# Mutations at the interface between a minibinder and a peroxidase

The target is a peroxidase from Nitrospinota, or possibly one domain of it.

Target sequence: MKENRMPRIEPVEIDQASPRVKNLYREVENNLGTVPNMIRTMAHAPVVAEAYVSFWNLIGQGVLPATLREQISLYVAESNGCTYCVSAHCAISKASGLRDEEVRDGRLGQSPNAKTNSALKFVGRILETRGKVTTQEVTAVRNAGYTDEEITEIIALVAFVIFSNYFNNATGTVNDFPKAGALATN

Starting minibinder, 69 residues: GPFRLVRYSLALASELGDRVAALLRARGEEPSDDWARFLAAVLYSSFVNETGSTDLDEFTAFASRRIDN

Modelled complex:
């Protein structure tokens, strides 16, 4: 098996890290239990790593259920081909209470729950149009029962997930999570 | 309820990681320390946000159910 084991940008190792980066790693460890390879790579520009962690913490304080945030994250990551992000979000999904079936549904951008399915359809349109959804598409998600506060968070979350997808894809971040299984092709 | 990350000390992080690693090993898995700690951090955040509890035995029961889910 021939895999690219070297990232295009190497992680910042703690023994080579500035005091600011060492402090950042301590803060991340206090929040995430460890410092994921993505964060160690972002740490070349400490403000980037700081912005990422701050955004994740703040969006987690919002009004969307964690299960919906994870299904959106899985869909966006799958759509962008970020195997690092899919693997991480499969893990987070389990912790958030998603069953394997719901994880698979999120990765496919679908749900048997009509309200959740409407949110994922809206996410799919954001991805396809690069954010240029129509008035009718916003109205449809509102009519499915989402408030403008929730819709605002959905849009922001999509962009936030794309940020990590593009970062990991561009840098070739080495996966430090159990690799997610392939989706069925039937 | 809304999910958010819960700050905790390195000692608590190690304890949570050990508890989750034990749960995964009981299910035939061999987690790395980093993986167990990451999963534990997310599970603990979910536990605190959903229940308001910080009791570690209640956490372990919660985590066990989530791993089996």
């Amino acid at each position: 098996m021939k895999e690219n084991r070297m990232p295009r940008i190497e992680p910042v190792e703690i023994d080579q890290a500035s005091p600011r980066v060492k402090n950042l790693y301590r803060e991340v460890e206090n929040n995430l239990g460890t410092v994921p390879n993505m964060i160690r790579t972002m740490a070349h520009a400490p403000v980037v790593a700081e912005a990422y962690v701050s955004f994740w913490n703040l969006i987690g304080q919002g009004v969307l259920p964690a299960t919906l945030r994870e299904q959106i994250s899985l869909y966006v990551a799958e759509s962008n081909g970020c195997t690092y992000c899919v693997s991480a979000h499969c893990a987070i999904s389990k912790a958030s209470g998603l069953r394997d079936e719901e994880v698979r549904d999120g990765r496919l951008g679908q749900s048997p729950n009509a309200k959740t399915n409407s949110a994922l359809k809206f996410v799919g349109r954001i991805l396809e149009t690069r954010g240029k959804v129509t008035t009718q598409e916003v109205t449809a998600v509102r009519n499915a029962g989402y408030t403008d506060e929730e819709i605002t968070e959905i849009i922001a979350l999509v962009a936030f997930v794309i940020f990590s997808n593009y970062f990991n894809n561009a840098t070739g971040t080495v996966n430090d999570f159990p690799k997610a299984g392939a989706l069925a092709t039937n | 309820g809304p999910f958010r990350l819960v700050r905790y000390s390195l000692a608590l992080a190690s304890e949570l990681g050990d508890r989750v690693a034990a749960l995964l090993r009981a299910r035939g898995e061999e987690p790395s320390d980093d993986w167990a700690r990451f999963l534990a951090a997310v599970l603990y955040s979910s536990f605190v946000n959903e229940t308001g509890s910080t009791d570690l035995d209640e956490f372990t029961a919660f985590a066990s159910r989530r791993i089996d889910n």

The site joins two stretches of the target: a helix end and loop running from R26 to P36, and another from A88 to D100. Target residues L32, W56, I92 and F177 supply hydrophobic surface, while E27 and E29 form an acidic edge. The binder lays its helix 2 across this site, with further contacts from its N-terminal loop, helix 1 and the end of helix 3. All structures and changes in binding here are computed, not measured.

Each variant is made from, and compared with, the best design so far, the incumbent. Mutations are always in the binder.

## S46->Q

S46, on helix 2, hydrogen-bonds to the backbone of target A95. With glutamine here, predicted binding is reduced. The variant cannot be placed reliably on the target, so its contacts are unknown. Glutamine may simply be too long to make the same bond at this spacing.

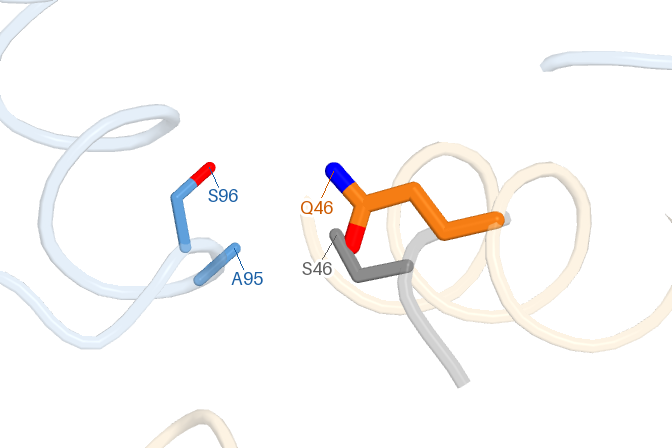
S46->Q beside target A95 and S96, with the old side chain gray, the new one orange and target residues blue. Here and below, any dashes link polar atoms that lie close in one sampled model; the text counts only contacts that most of the models share.

## L43->S

One turn back along helix 2, L43 rests against target A95. The serine variant is less likely to bind, by the model, and the starting design remains the incumbent. No dependable pose emerges, but a small polar side chain would presumably leave the alanine's nonpolar surface poorly covered.

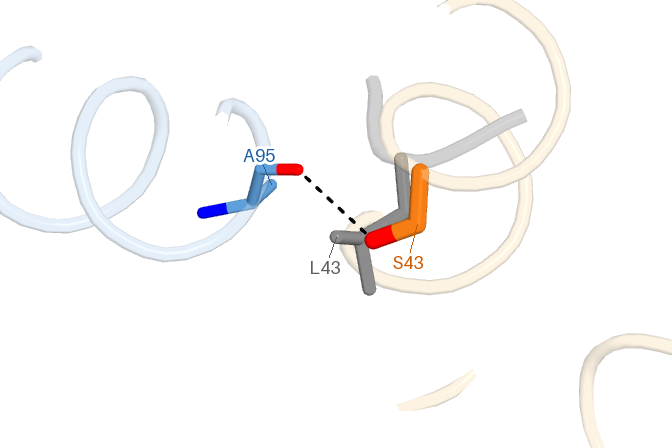
L43->S next to target A95.

## Y8->M

Y8, in the N-terminal loop, makes a backbone-to-backbone hydrogen bond with target N30 and also bonds to the backbone of target G33. Methionine greatly improves predicted binding, and this variant becomes the incumbent.

M8 keeps the N30 bond and gives up the one to G33, so the contacts do not explain the gain. Perhaps a slim, flexible, nonpolar side chain lets the loop settle more easily than a ring does.

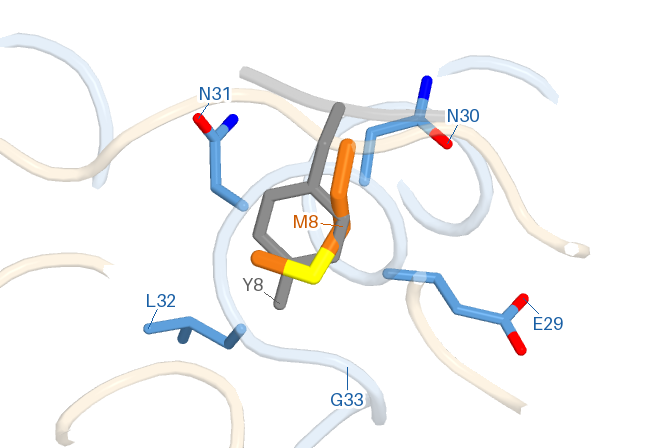
Y8->M alongside target residues E29 through G33.

## A41->P

A41 sits within helix 2, in contact with target L32. Proline is predicted to destabilize the complex severely. The bound arrangement is uncertain, but proline lacks the amide hydrogen a helix needs and probably distorts this one just where it meets the target.

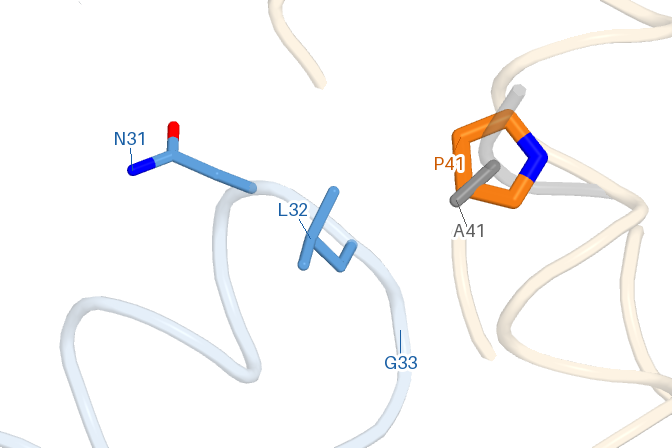
A41->P facing target N31, L32 and G33.

## L10->T

On helix 1, L10 lies against target E29. Threonine leaves predicted binding essentially unchanged and is not carried forward. T10 has no persistent contact with the target, although binder M8 now touches target N31. The leucine's contact seems to be worth little, unless the new one compensates for it.

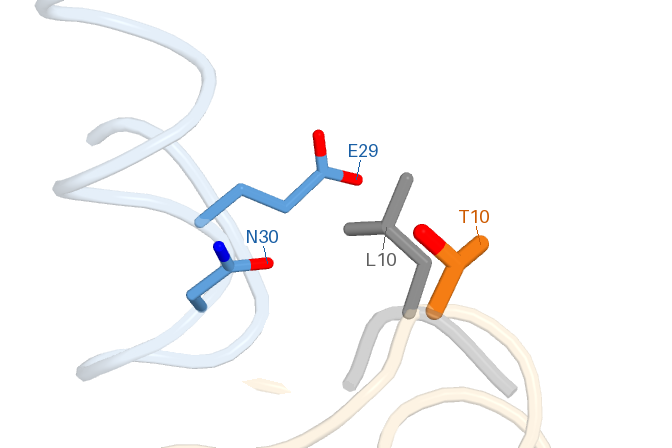
L10->T near target E29 and N30.

## A41->Q

This variant puts glutamine in place of the alanine that meets target L32. It is expected to be a much weaker binder, and it yields no trustworthy pose. Glutamine is comfortable in helices, so the likely trouble is size or polarity. Together with the proline result, this suggests a close approach that suits a small, helix-forming residue.

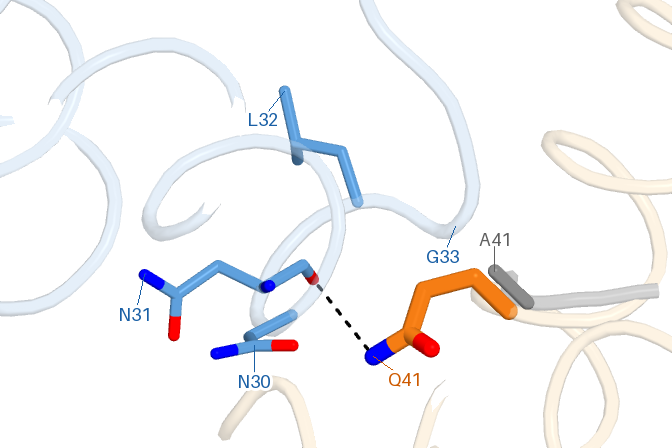
A41->Q opposite target residues N30 through G33.

## R66->D

From helix 3, R66 hydrogen-bonds to the backbone of target A95 and leans on target G97. Aspartate is predicted to diminish binding sharply.

Its contacts cannot be assigned with confidence, but the chemistry offers a reason. A target helix ends here, and the exposed carbonyls at a helix's C-terminus favor hydrogen-bond donors and positive charge. Aspartate offers neither, and it lacks arginine's reach.

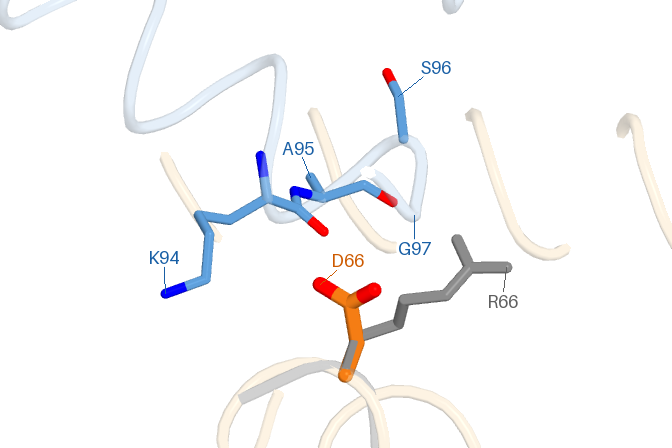
R66->D, with the variant laid onto the incumbent's pose, near target K94, A95, S96 and G97.

## F38->L

F38 projects from helix 2 among target L32, T34, I92 and F177. With leucine, the design is far less likely to bind, by the model. L38 still reaches T34 and F177 but loses L32 and I92, and a backbone hydrogen bond from binder F3 to target R69 also disappears. Leucine is probably too small to span this hollow.

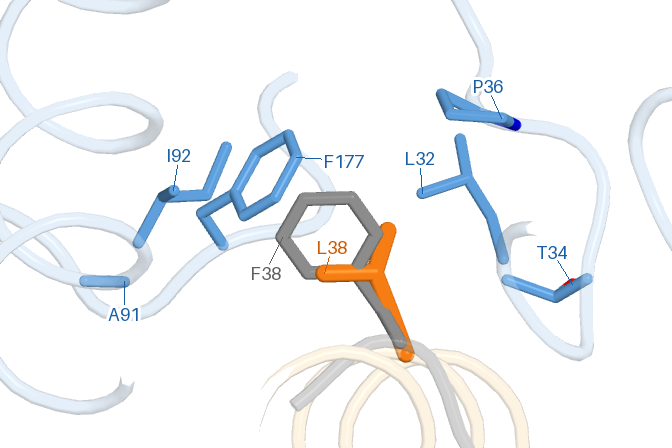
F38->L among target L32, T34, P36, A91, I92 and F177.

## M8->Q

The incumbent's M8, whose backbone pairs with that of target N30, is exchanged for glutamine. Predicted binding is greatly reduced.

Q8 keeps the backbone bond. Elsewhere, binder R66 gains packing against target A95, and binder F3 loses its bond to target R69. The contacts at position 8 give no explanation. Since the two side chains are similar in length, methionine's nonpolar character may be what counts.

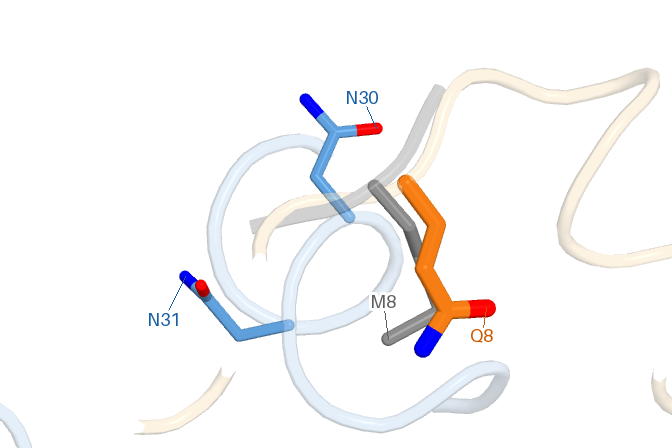
M8->Q beside target N30 and N31.

## A13->R

A13, on helix 1, only grazes target G33. The arginine variant is about as likely to bind as the incumbent, by the model, so alanine stays.

R13 lies against target E29 and G33 and hydrogen-bonds to target N30. Binder M8 picks up target N31, and binder I67 gains a backbone hydrogen bond to target K94. However, binder L10 leaves E29, and binder F3 loses target A66 and R69. The gains and losses may cancel.

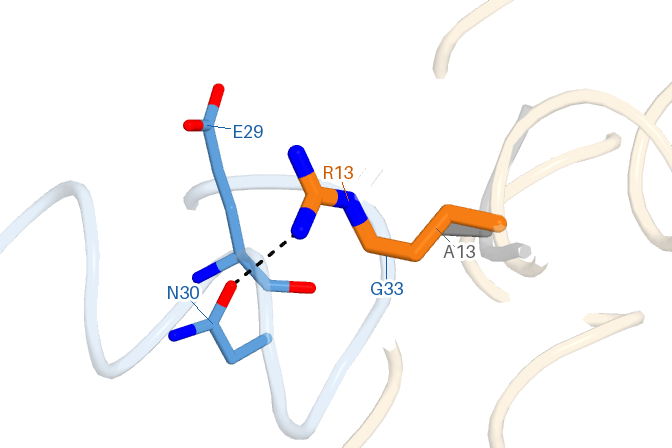
A13->R with target E29, N30 and G33.

## F38->M

Methionine now replaces the ring that sits among target L32, T34, I92 and F177. The expected result is a much weaker binder.

M38 touches target L32, T34, P36 and F177 but misses I92. Binder F3 loses target A66 and R69, and binder R37 loses its bond to the target G33 backbone, while binder R66 gains one to the target S96 backbone. Neither leucine nor methionine reaches I92, which suggests that the breadth of the ring matters beyond its hydrophobicity.

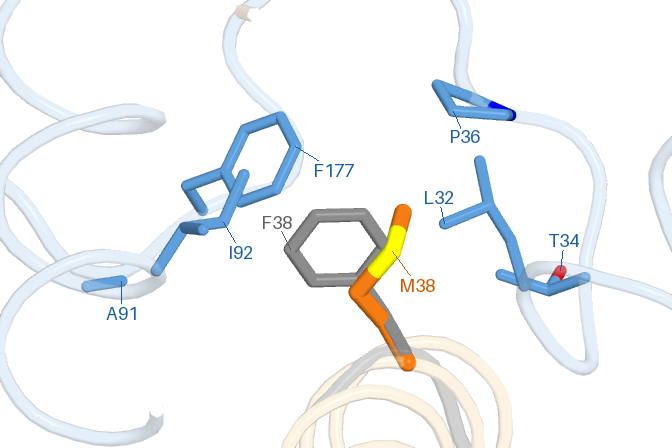
F38->M surrounded by target L32, T34, P36, A91, I92 and F177.

## V42->M

V42, one turn along from binder F38, contacts target I92 and A95. Methionine is predicted to stabilize the complex, and it joins M8 in the new incumbent.

M42 keeps I92, leaves A95 and extends to target L32 and W56. The longer side chain probably fills hydrophobic space that valine cannot reach. Binder F3 again loses target A66 and R69, so those contacts appear dispensable.

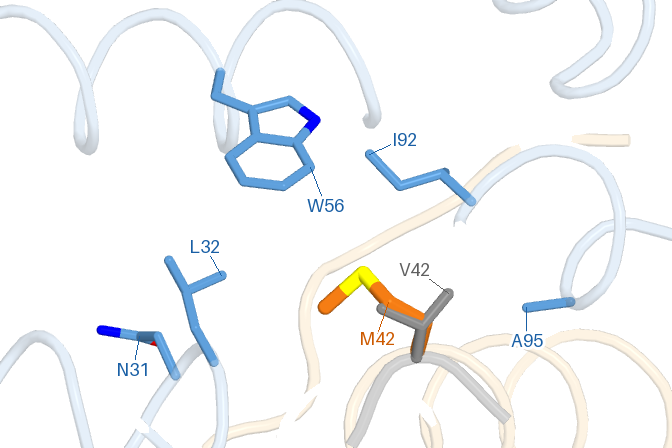
V42->M amid target N31, L32, W56, I92 and A95.

## G1->K

At the binder's N-terminus, G1 brushes target L64, P65 and A66. Lysine makes no appreciable difference to predicted binding and is not kept. K1 only skims L64 and P65, as one might expect of a mobile chain end facing solvent.

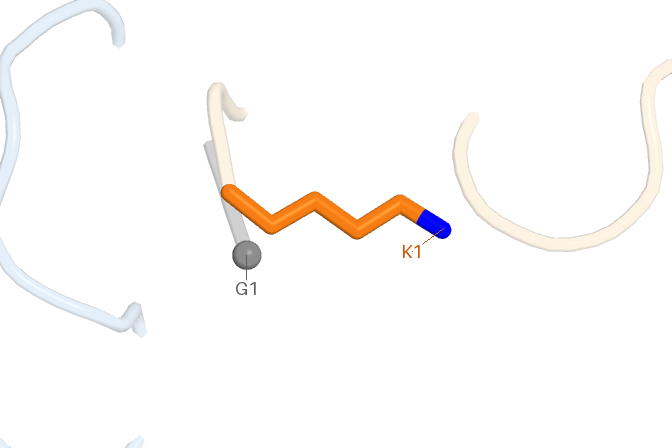
G1->K, with no target residue close enough to be drawn.

## L43->I

The leucine against target A95 is swapped for its isomer. Predicted binding holds about level, and the incumbent keeps L43. Isoleucine makes the same contact with A95. Set beside the serine variant, this implies that nonpolar bulk matters here more than exact branching.

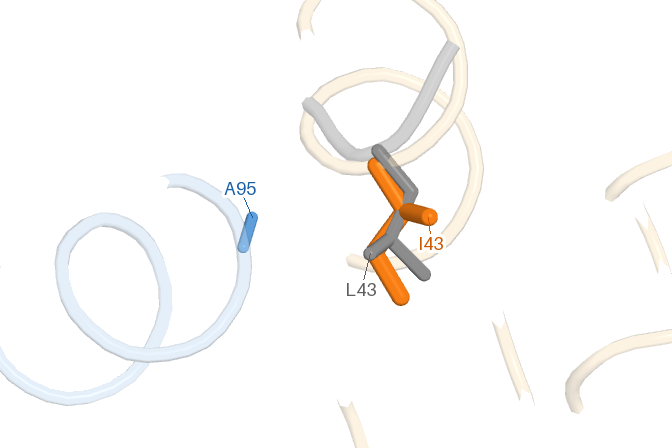
L43->I against target A95.

## D34->P

D34, early in helix 2, touches target T34 and hydrogen-bonds to it. Proline is predicted neither to boost nor to diminish binding, so aspartate remains. P34 loses the bond and scarcely meets T34, suggesting that this contact contributes little. Proline is generally tolerated near the start of a helix, which may explain the contrast with position 41.

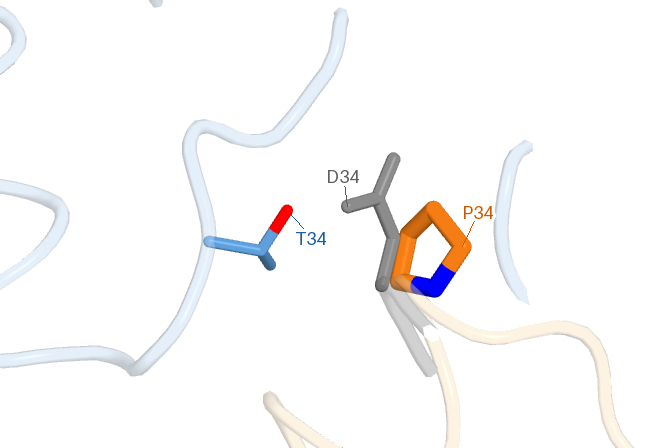
D34->P next to target T34.

## L10->R

Arginine replaces the helix 1 leucine that lies against target E29. Predicted binding is about the same, and the incumbent stands. R10 does form a salt bridge with E29, but the pairing may only repay the cost of taking both charges from water. Leucine, threonine and arginine all fare alike here.

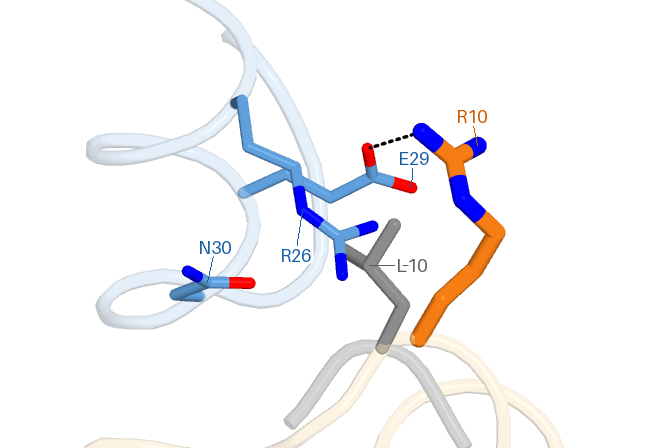
L10->R near target R26, E29 and N30.

## W35->Y

W35, on helix 2, spreads over target A91, F177 and P178. The tyrosine variant is expected to be a stronger binder and becomes the incumbent.

Y35 itself retains only P178. Meanwhile, binder F38 gains contact with target P36, and binder R4 hydrogen-bonds to target Q61. The smaller ring may let the binder seat itself better, though the contacts at position 35 alone do not account for the gain.

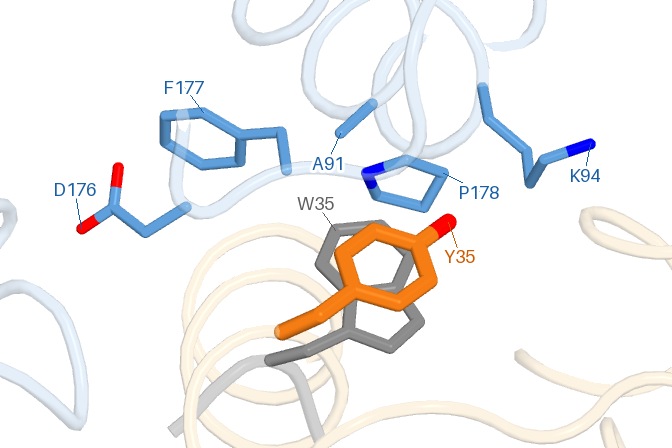
W35->Y with target A91, K94, D176, F177 and P178.

## The resulting design

The best design overall carries Y8->M, V42->M and W35->Y, and its predicted binding is greatly improved over the start. Its interface is modelled with confidence.

Final sequence: GPFRLVRMSLALASELGDRVAALLRARGEEPSDDYARFLAAMLYSSFVNETGSTDLDEFTAFASRRIDN

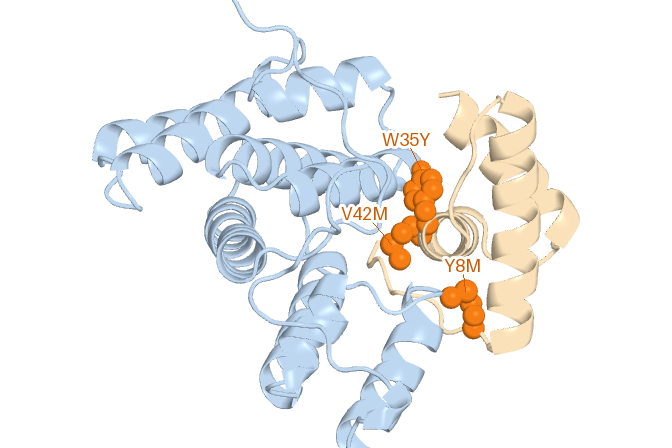
The final complex, with the target pale blue, the binder pale orange and the side chains that differ from the start as orange spheres.

## What this target wants

The predictions favor a helix that fits closely over target L32, W56 and I92. On the binder, that means phenylalanine at 38, a small alanine at 41 and methionine's nonpolar reach at 42. Leucine or isoleucine at 43 covers target A95, and tyrosine is preferred to tryptophan at 35, beside target P178.

Around this core, they favor serine at 46 and arginine at 66, both bonding to the backbone of target A95. Methionine is preferred to tyrosine or glutamine at 8, where the binder's backbone pairs with target N30. Binder positions 1, 10, 13 and 34 tolerate the mutations tried, and extra polar contacts at 10 or 13 bring no clear predicted gain.

By the model, the changes to avoid are replacing the ring at 38 with an aliphatic chain, putting proline or glutamine at 41, making 8 or 43 polar, lengthening 46 to glutamine and reversing the charge at 66.